Mutating a nanobody against a DUF3489 domain-containing protein

Target, from Pseudomonadota (possibly one domain of the protein): MTKLGQIHALLASPSGASLATLCDATGWQSHSVRAALTGLRKGGKVIEKSKGEDGTTLYRLVAKTEAGQ

Starting nanobody: QVQLVESGGGVVQTGDSLMLSCTVSGHITSTGLEGWFRQTPRKQREFVAAIVVSTGTPIYGNSVKGRFTVSRDNAKNMVYLRMNSLKPEDTAVYFCAVIRVFKVSPLSYKVPFYWGQGTQVTVSS

Computed backbone of the complex, before any changes:
């Protein structure tokens, strides 16, 4: 399983994931994870930010639009 | 089809320990994550902990890091969550989860989630 696949899995979770969680999962430094997020966005994925209850920034992959287009 | 059965929930006091178990059955692959999420009323399911199945690497959410330990028994296909130093804010329904990861193109993945029915953990102050 690739590191990008691990990032996808965590971003697809209901509450998304923090940068720290993504780093722990991949073993990558924060700049590498941020670069991967940028690459996903350039590839057409929509990644939203939110704040957790402790103020931590959470990244979440927006569910794809249902059919018809 | 993946089936997930949790056990081990209950009512405990602040500072106690508790261990949750999940039996994972059905078609098992070496790809993906296996672990735990939790949910309180009016909130989305929060990531708690998971194991990268291929490497055995544990991953923790910020609120539980240092207090909880996730582990896997590969021979029995069981996933465990040992919860130490429990706090009232840990009160939630805990769900076992299996996340499969399939590469569908060079830059795209399909990531189906499978959930257990959940087990209640209540931590009294």

The site is mostly helical. The binder's CDR3 covers target Thr2 to Ser13, its framework surrounds target Pro14, and its CDR2 reaches target Ala25. All structures and binding outcomes here are computed, and none is measured. Numbering is sequential along each chain, without an antibody scheme. Mutations are always in the binder, and each mutant is built on and compared with the current lead, initially the starting nanobody.

1. Q: How does L107T affect recognition of the target? A: Predicted recognition looks essentially the same. In CDR3, Leu107 only grazes target His8, and Thr107 grazes target His8 and Lys45, so neither seems to contribute much. The mutation is not kept.

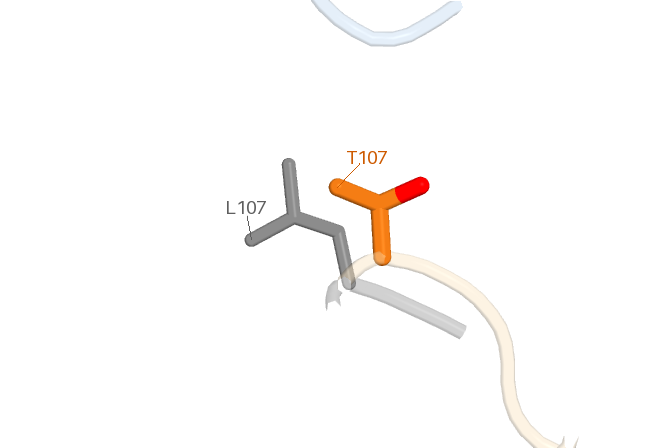
L107T, with no target residue near enough to draw; close-ups show old side chains in gray, new ones in orange and target residues in blue. The close-ups each come from a single predicted structure, whose polar contacts are dashed; the text goes by what most predictions agree on, which may be fewer bonds.

2. Q: Is G32Y/L33W/L107Y/Y109T enhancing, neutral or detrimental for affinity? A: Strongly detrimental, by prediction. In the current lead, Leu33 of CDR1 rests on target Met1, Ala9 and Leu10, while Tyr109 of CDR3 hydrogen-bonds to target Thr2 and covers Leu4, Gly5 and His8. The mutant has no reliable placement, and no single mutation can be blamed.

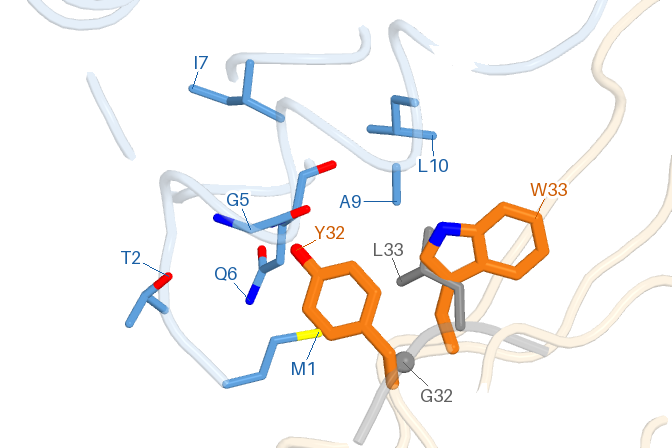
L33W and G32Y, overlaid on the earlier pose, near target Met1, Ala9 and Leu10.

3. Q: Does G32R/I99R leave binding unchanged? A: No, predicted binding goes far down. Binder Gly32 and Ile99 lightly touch target Met1 and Ala9, respectively, and the mutant cannot be placed confidently. Long, charged side chains may suit this nonpolar patch poorly.

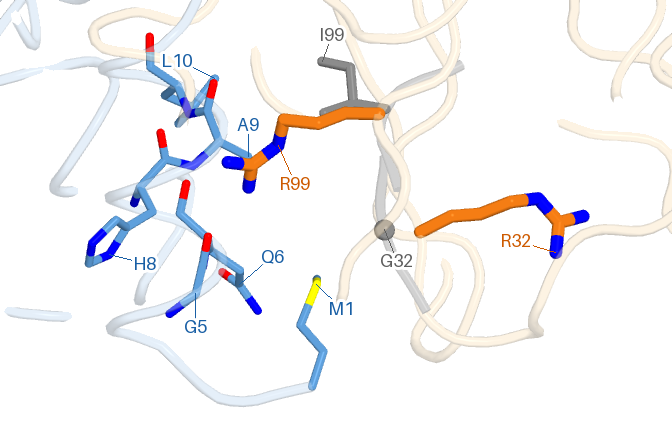
G32R/I99R, overlaid on the earlier pose, near target Met1, Gln6 and Ala9.

4. Q: Would you estimate that T57K improves, impairs or maintains binding? A: It is predicted to improve binding. In CDR2, Thr57 has no consistent partner, whereas Lys57 hydrogen-bonds to the backbone of target Asp24 and lies against Ala25. Lysine's length probably lets its amine reach a carbonyl at the helix end. This mutant becomes the current lead.

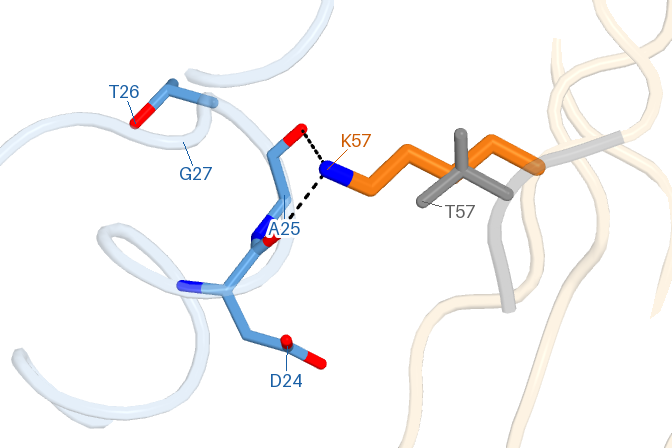
T57K beside target Asp24, Ala25, Thr26 and Gly27.

5. Q: Up, down or flat: binding after I59Y? A: Sharply down, in the prediction. Ile59 of CDR2 sits against target Ala25, and with tyrosine no dependable complex emerges. A ring tipped with a polar hydroxyl may be hard to accommodate here.

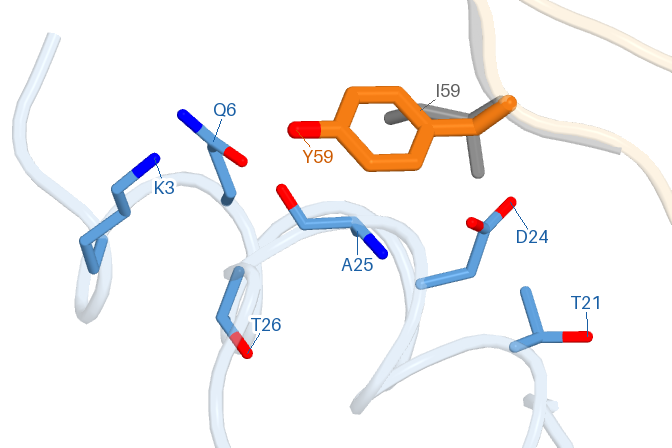
I59Y, overlaid on the earlier pose, near target Thr21, Asp24 and Ala25.

6. Q: What does V52Q do to recognition? A: Modelled recognition suffers. Gln52 in CDR2 keeps valine's contact with target Met1 and adds a hydrogen bond to target Gln6, so the contacts do not explain the decline. An extra hydrogen bond need not repay the cost of taking an amide out of water.

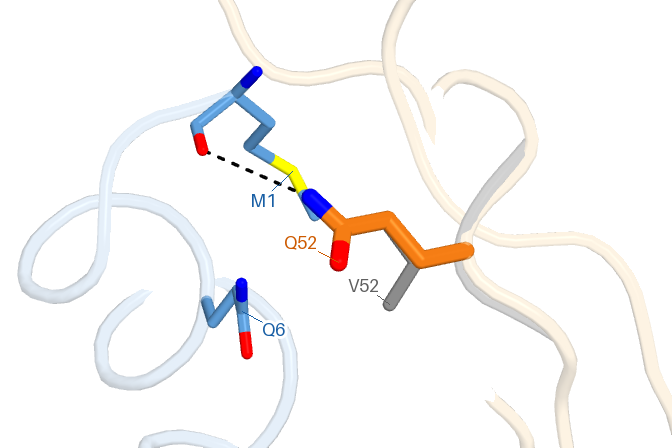
V52Q beside target Met1 and Gln6.

7. Q: How would you classify G32V/I59Y/L107I/Y109G: enhancing, neutral or detrimental? A: Highly detrimental to computed affinity. No convincing arrangement is found. Glycine removes the binder ring that covers target Leu4, Gly5 and His8, but I59Y is already damaging alone and could account for the result.

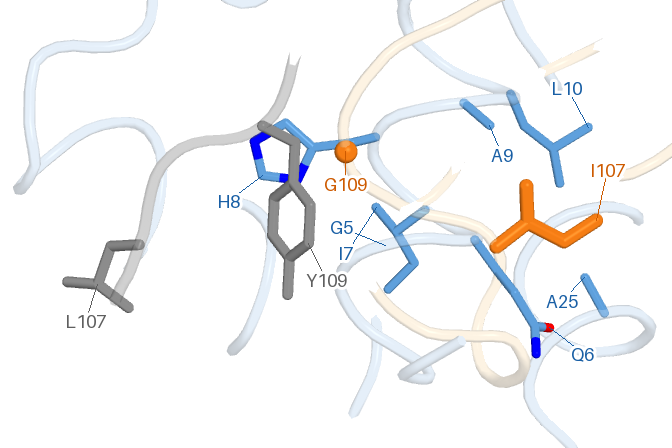
Y109G and L107I, overlaid on the earlier pose, near target Gly5, His8 and Ala9.

8. Q: Is binding unchanged by S54D/S108D? A: No, predicted binding goes up. Binder Ser54 and Ser108 only brush target Met1 and Lys45. Now Asp54 in CDR2 hydrogen-bonds to the Met1 backbone, and Asp108 in CDR3 forms a salt bridge with Lys45. Carboxylates plausibly complement the target's amino terminus and lysine, though their shares cannot be separated. Both join Lys57 in the current lead.

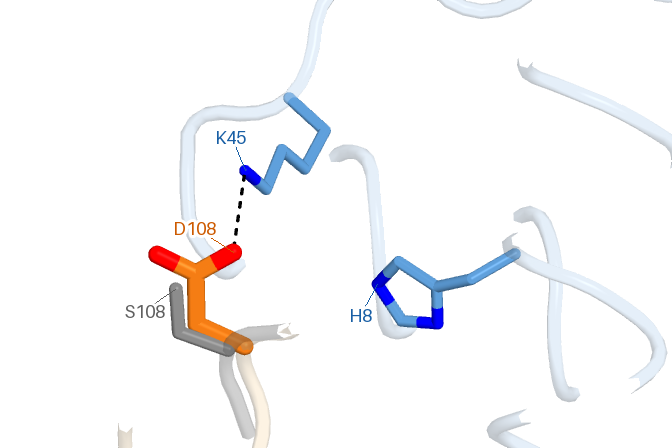
S108D beside target His8 and Lys45.

9. Q: Is L33W/D54F/V111N/F113N likely to improve, impair or maintain binding? A: It is expected to impair binding severely. The mutant has no trustworthy pose. It enlarges binder Leu33, removes the Asp54 carboxylate, and puts polar amides where Val111 and Phe113 of CDR3 cover target His8, Ala9, Ala12 and Ser13. Any of these could matter.

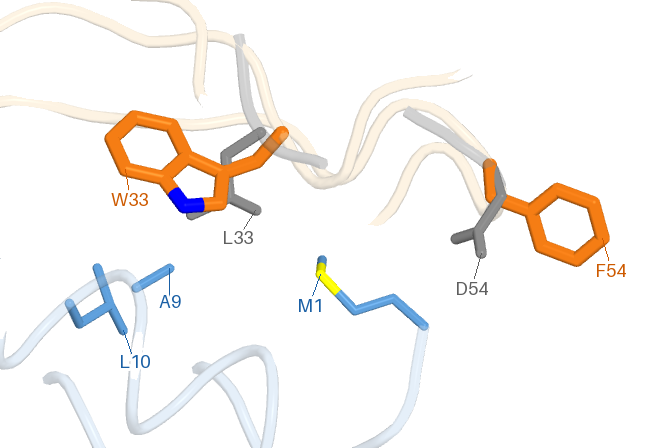
L33W and D54F, overlaid on the earlier pose, near target Met1, Ala9 and Leu10.

10. Q: Binding after T31N/G32S/V104L/L107T: up, down or flat? A: Up, as modelled. Binder positions 31 and 32 still skim target Met1, 104 still lacks a steady partner, and 107 stays peripheral. Elsewhere, binder Ile99 settles onto target Ala9 while Val52 leaves target Met1. The benefit may be indirect, and the contacts single out no mutation. All four enter the current lead.

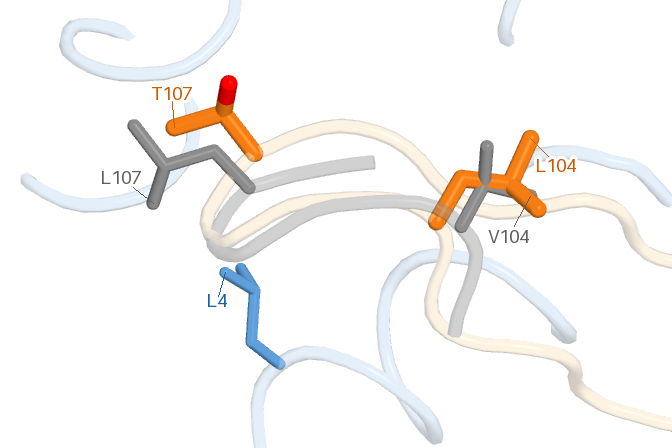
L107T and V104L with target Leu4.

11. Q: How well is the target recognised after I59F/Y109F? A: About as well as before, by prediction. Binder Phe59 extends its contact from target Ala25 to Leu10 and Asp24. Phe109 still covers target Leu4, Gly5 and His8 but cannot hydrogen-bond to Thr2. The framework also loses a contact with target Pro14 and a backbone hydrogen bond to Ser15. Gains and losses may cancel, and the current lead stays.

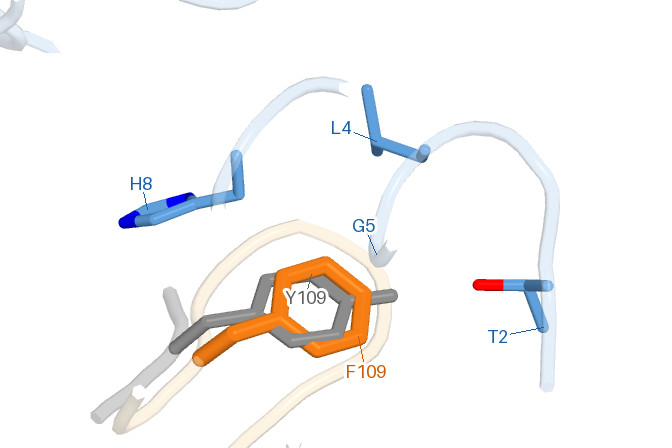
Y109F beside target Thr2, Leu4, Gly5 and His8.

12. Q: Is P58L enhancing, neutral or detrimental? A: Neutral for predicted affinity. Either residue at this CDR2 position only grazes target Asp24. Binder Val52 regains contact with target Met1 without evident benefit, and the mutation is not kept.

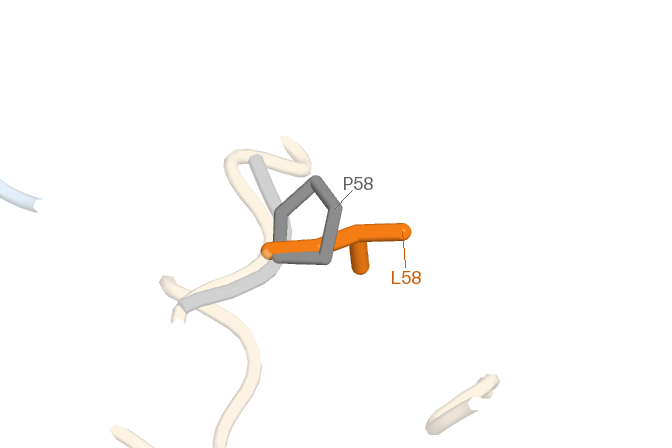
P58L, with no target residue near enough to draw.

13. Q: Does L33W/D54W/Y109W/F113P leave binding as it is? A: No, computed binding falls steeply. The mutant cannot be positioned reliably. Three bulky tryptophans may crowd the target between Met1 and Ala9, and proline removes the binder ring lying on target Ala12 and Ser13. The individual effects are unresolved.

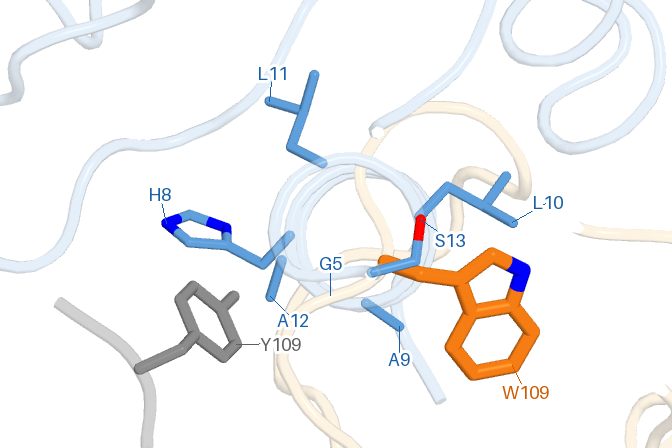
Y109W, overlaid on the earlier pose, near target Gly5, His8 and Ala12.

14. Q: Should V52I/D54H/V101Y/Y109D improve, impair or maintain binding? A: It is predicted to impair binding greatly. Binder Asp109 gives up tyrosine's contacts for a salt bridge with target Lys45 and a contact with Lys64, while His54 loses the hydrogen bond to target Met1. Binder Ile52 adds contact with target Ala25, and Tyr101 hydrogen-bonds to target Gln6. The new interactions apparently fail to make up for the old.

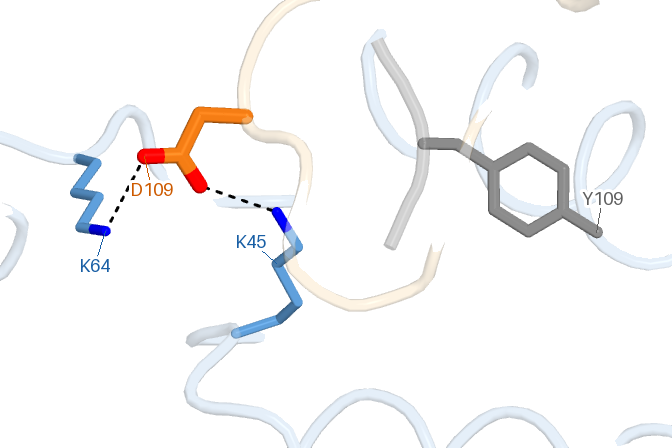
Y109D, with the old binder overlaid on the new pose, near target Lys45 and Lys64.

15. Q: Up, down or flat after I99N? A: Predicted binding is far down. Ile99 of CDR3 rests on target Ala9, and with asparagine the binder's placement becomes uncertain. The alanine methyl group probably needs a nonpolar partner.

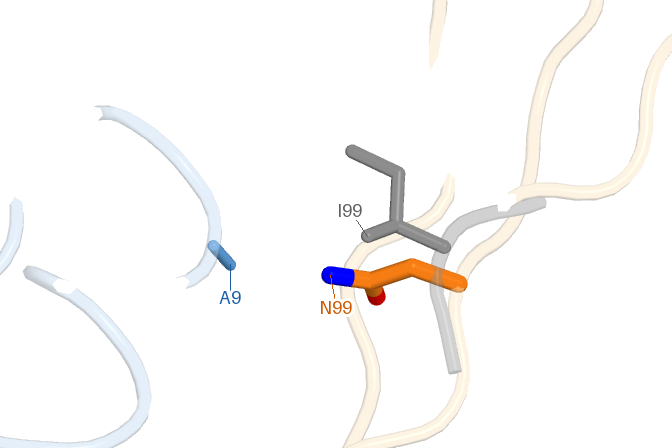
I99N beside target Ala9.

16. Q: What is the effect of L33F/V52T/Y109R/F113R on recognition? A: Modelled recognition suffers badly. No credible complex results. Arginines replace the binder rings lying on target Leu4, Gly5, His8, Ala12 and Ser13. Charge may fit poorly there, although the changes at binder 33 and 52 could also contribute.

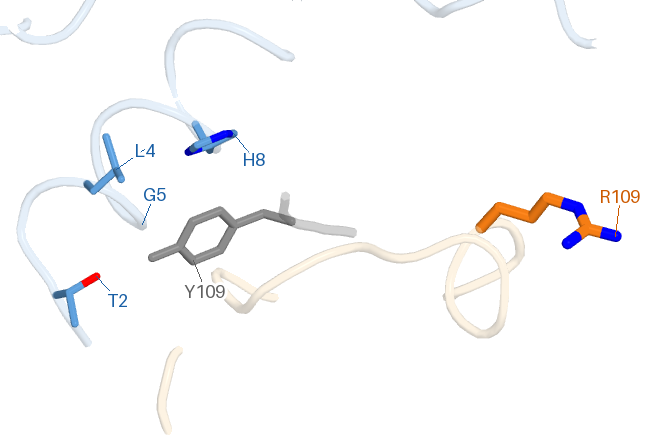
Y109R, overlaid on the earlier pose, near target Thr2, Leu4, Gly5 and His8.

17. Q: Enhancing, neutral or detrimental: S32T/L33W? A: Strongly detrimental to predicted affinity. Binder Thr32 still skims target Met1, and Trp33 adds target Gln6 and Leu10 to leucine's contacts. Binder Lys57 gains a hydrogen bond to the backbone of target Ala25, but Asp54 loses target Met1 and Ile99 loses target Ala9. The large indole may displace these neighbours, though it is not tested alone.

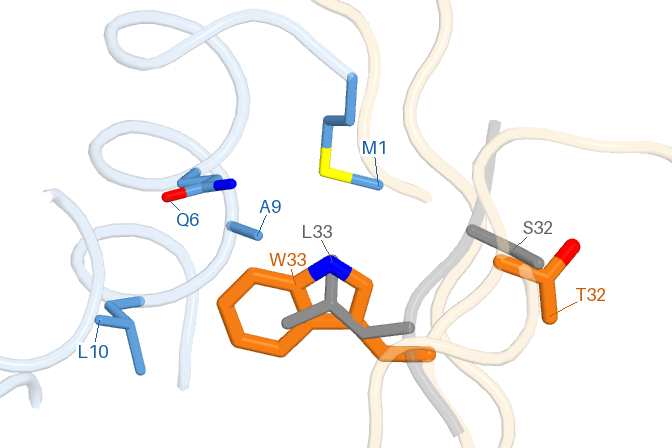
S32T/L33W beside target Met1, Gln6, Ala9 and Leu10.

The best design is mutant 10, which carries T31N/G32S/S54D/T57K/V104L/L107T/S108D. It is predicted to bind far better than the start, with moderate confidence in the modelled interface.

Final sequence: QVQLVESGGGVVQTGDSLMLSCTVSGHITSNSLEGWFRQTPRKQREFVAAIVVDTGKPIYGNSVKGRFTVSRDNAKNMVYLRMNSLKPEDTAVYFCAVIRVFKLSPTDYKVPFYWGQGTQVTVSS

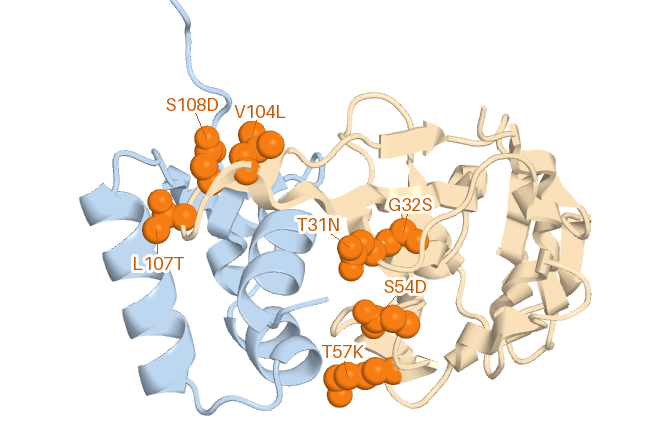
The whole final complex, with the target pale blue, the binder pale orange and side chains that differ from the start as orange spheres.

What does this target want from a binder? The predictions favor a nonpolar core over its first helix: binder Leu33, Ile99, Val101 and Val111 around target Met1, Gly5 and Ala9, with aromatic rings at binder 109 and 113. Framework Phe37, Gln44, Arg45 and Trp115 enclose target Pro14, and Lys43 and Lys65 pair with target Glu53 and Asp24, although no mutant tests these positions.

Around that core, the predictions favor charged side chains that reach nearby partners: binder Lys57 for the backbone of target Asp24, and Asp54 together with Asp108 for target Met1 and Lys45. They tolerate leucine at binder 58 and threonine at 107.

They disfavor asparagine at binder 99, tyrosine at 59 and, less strongly, glutamine at 52. Every mutant that enlarges Leu33, removes the ring at 109 or replaces Phe113 also fares much worse, though always alongside other mutations. Added contacts appear to help only when the existing core is preserved.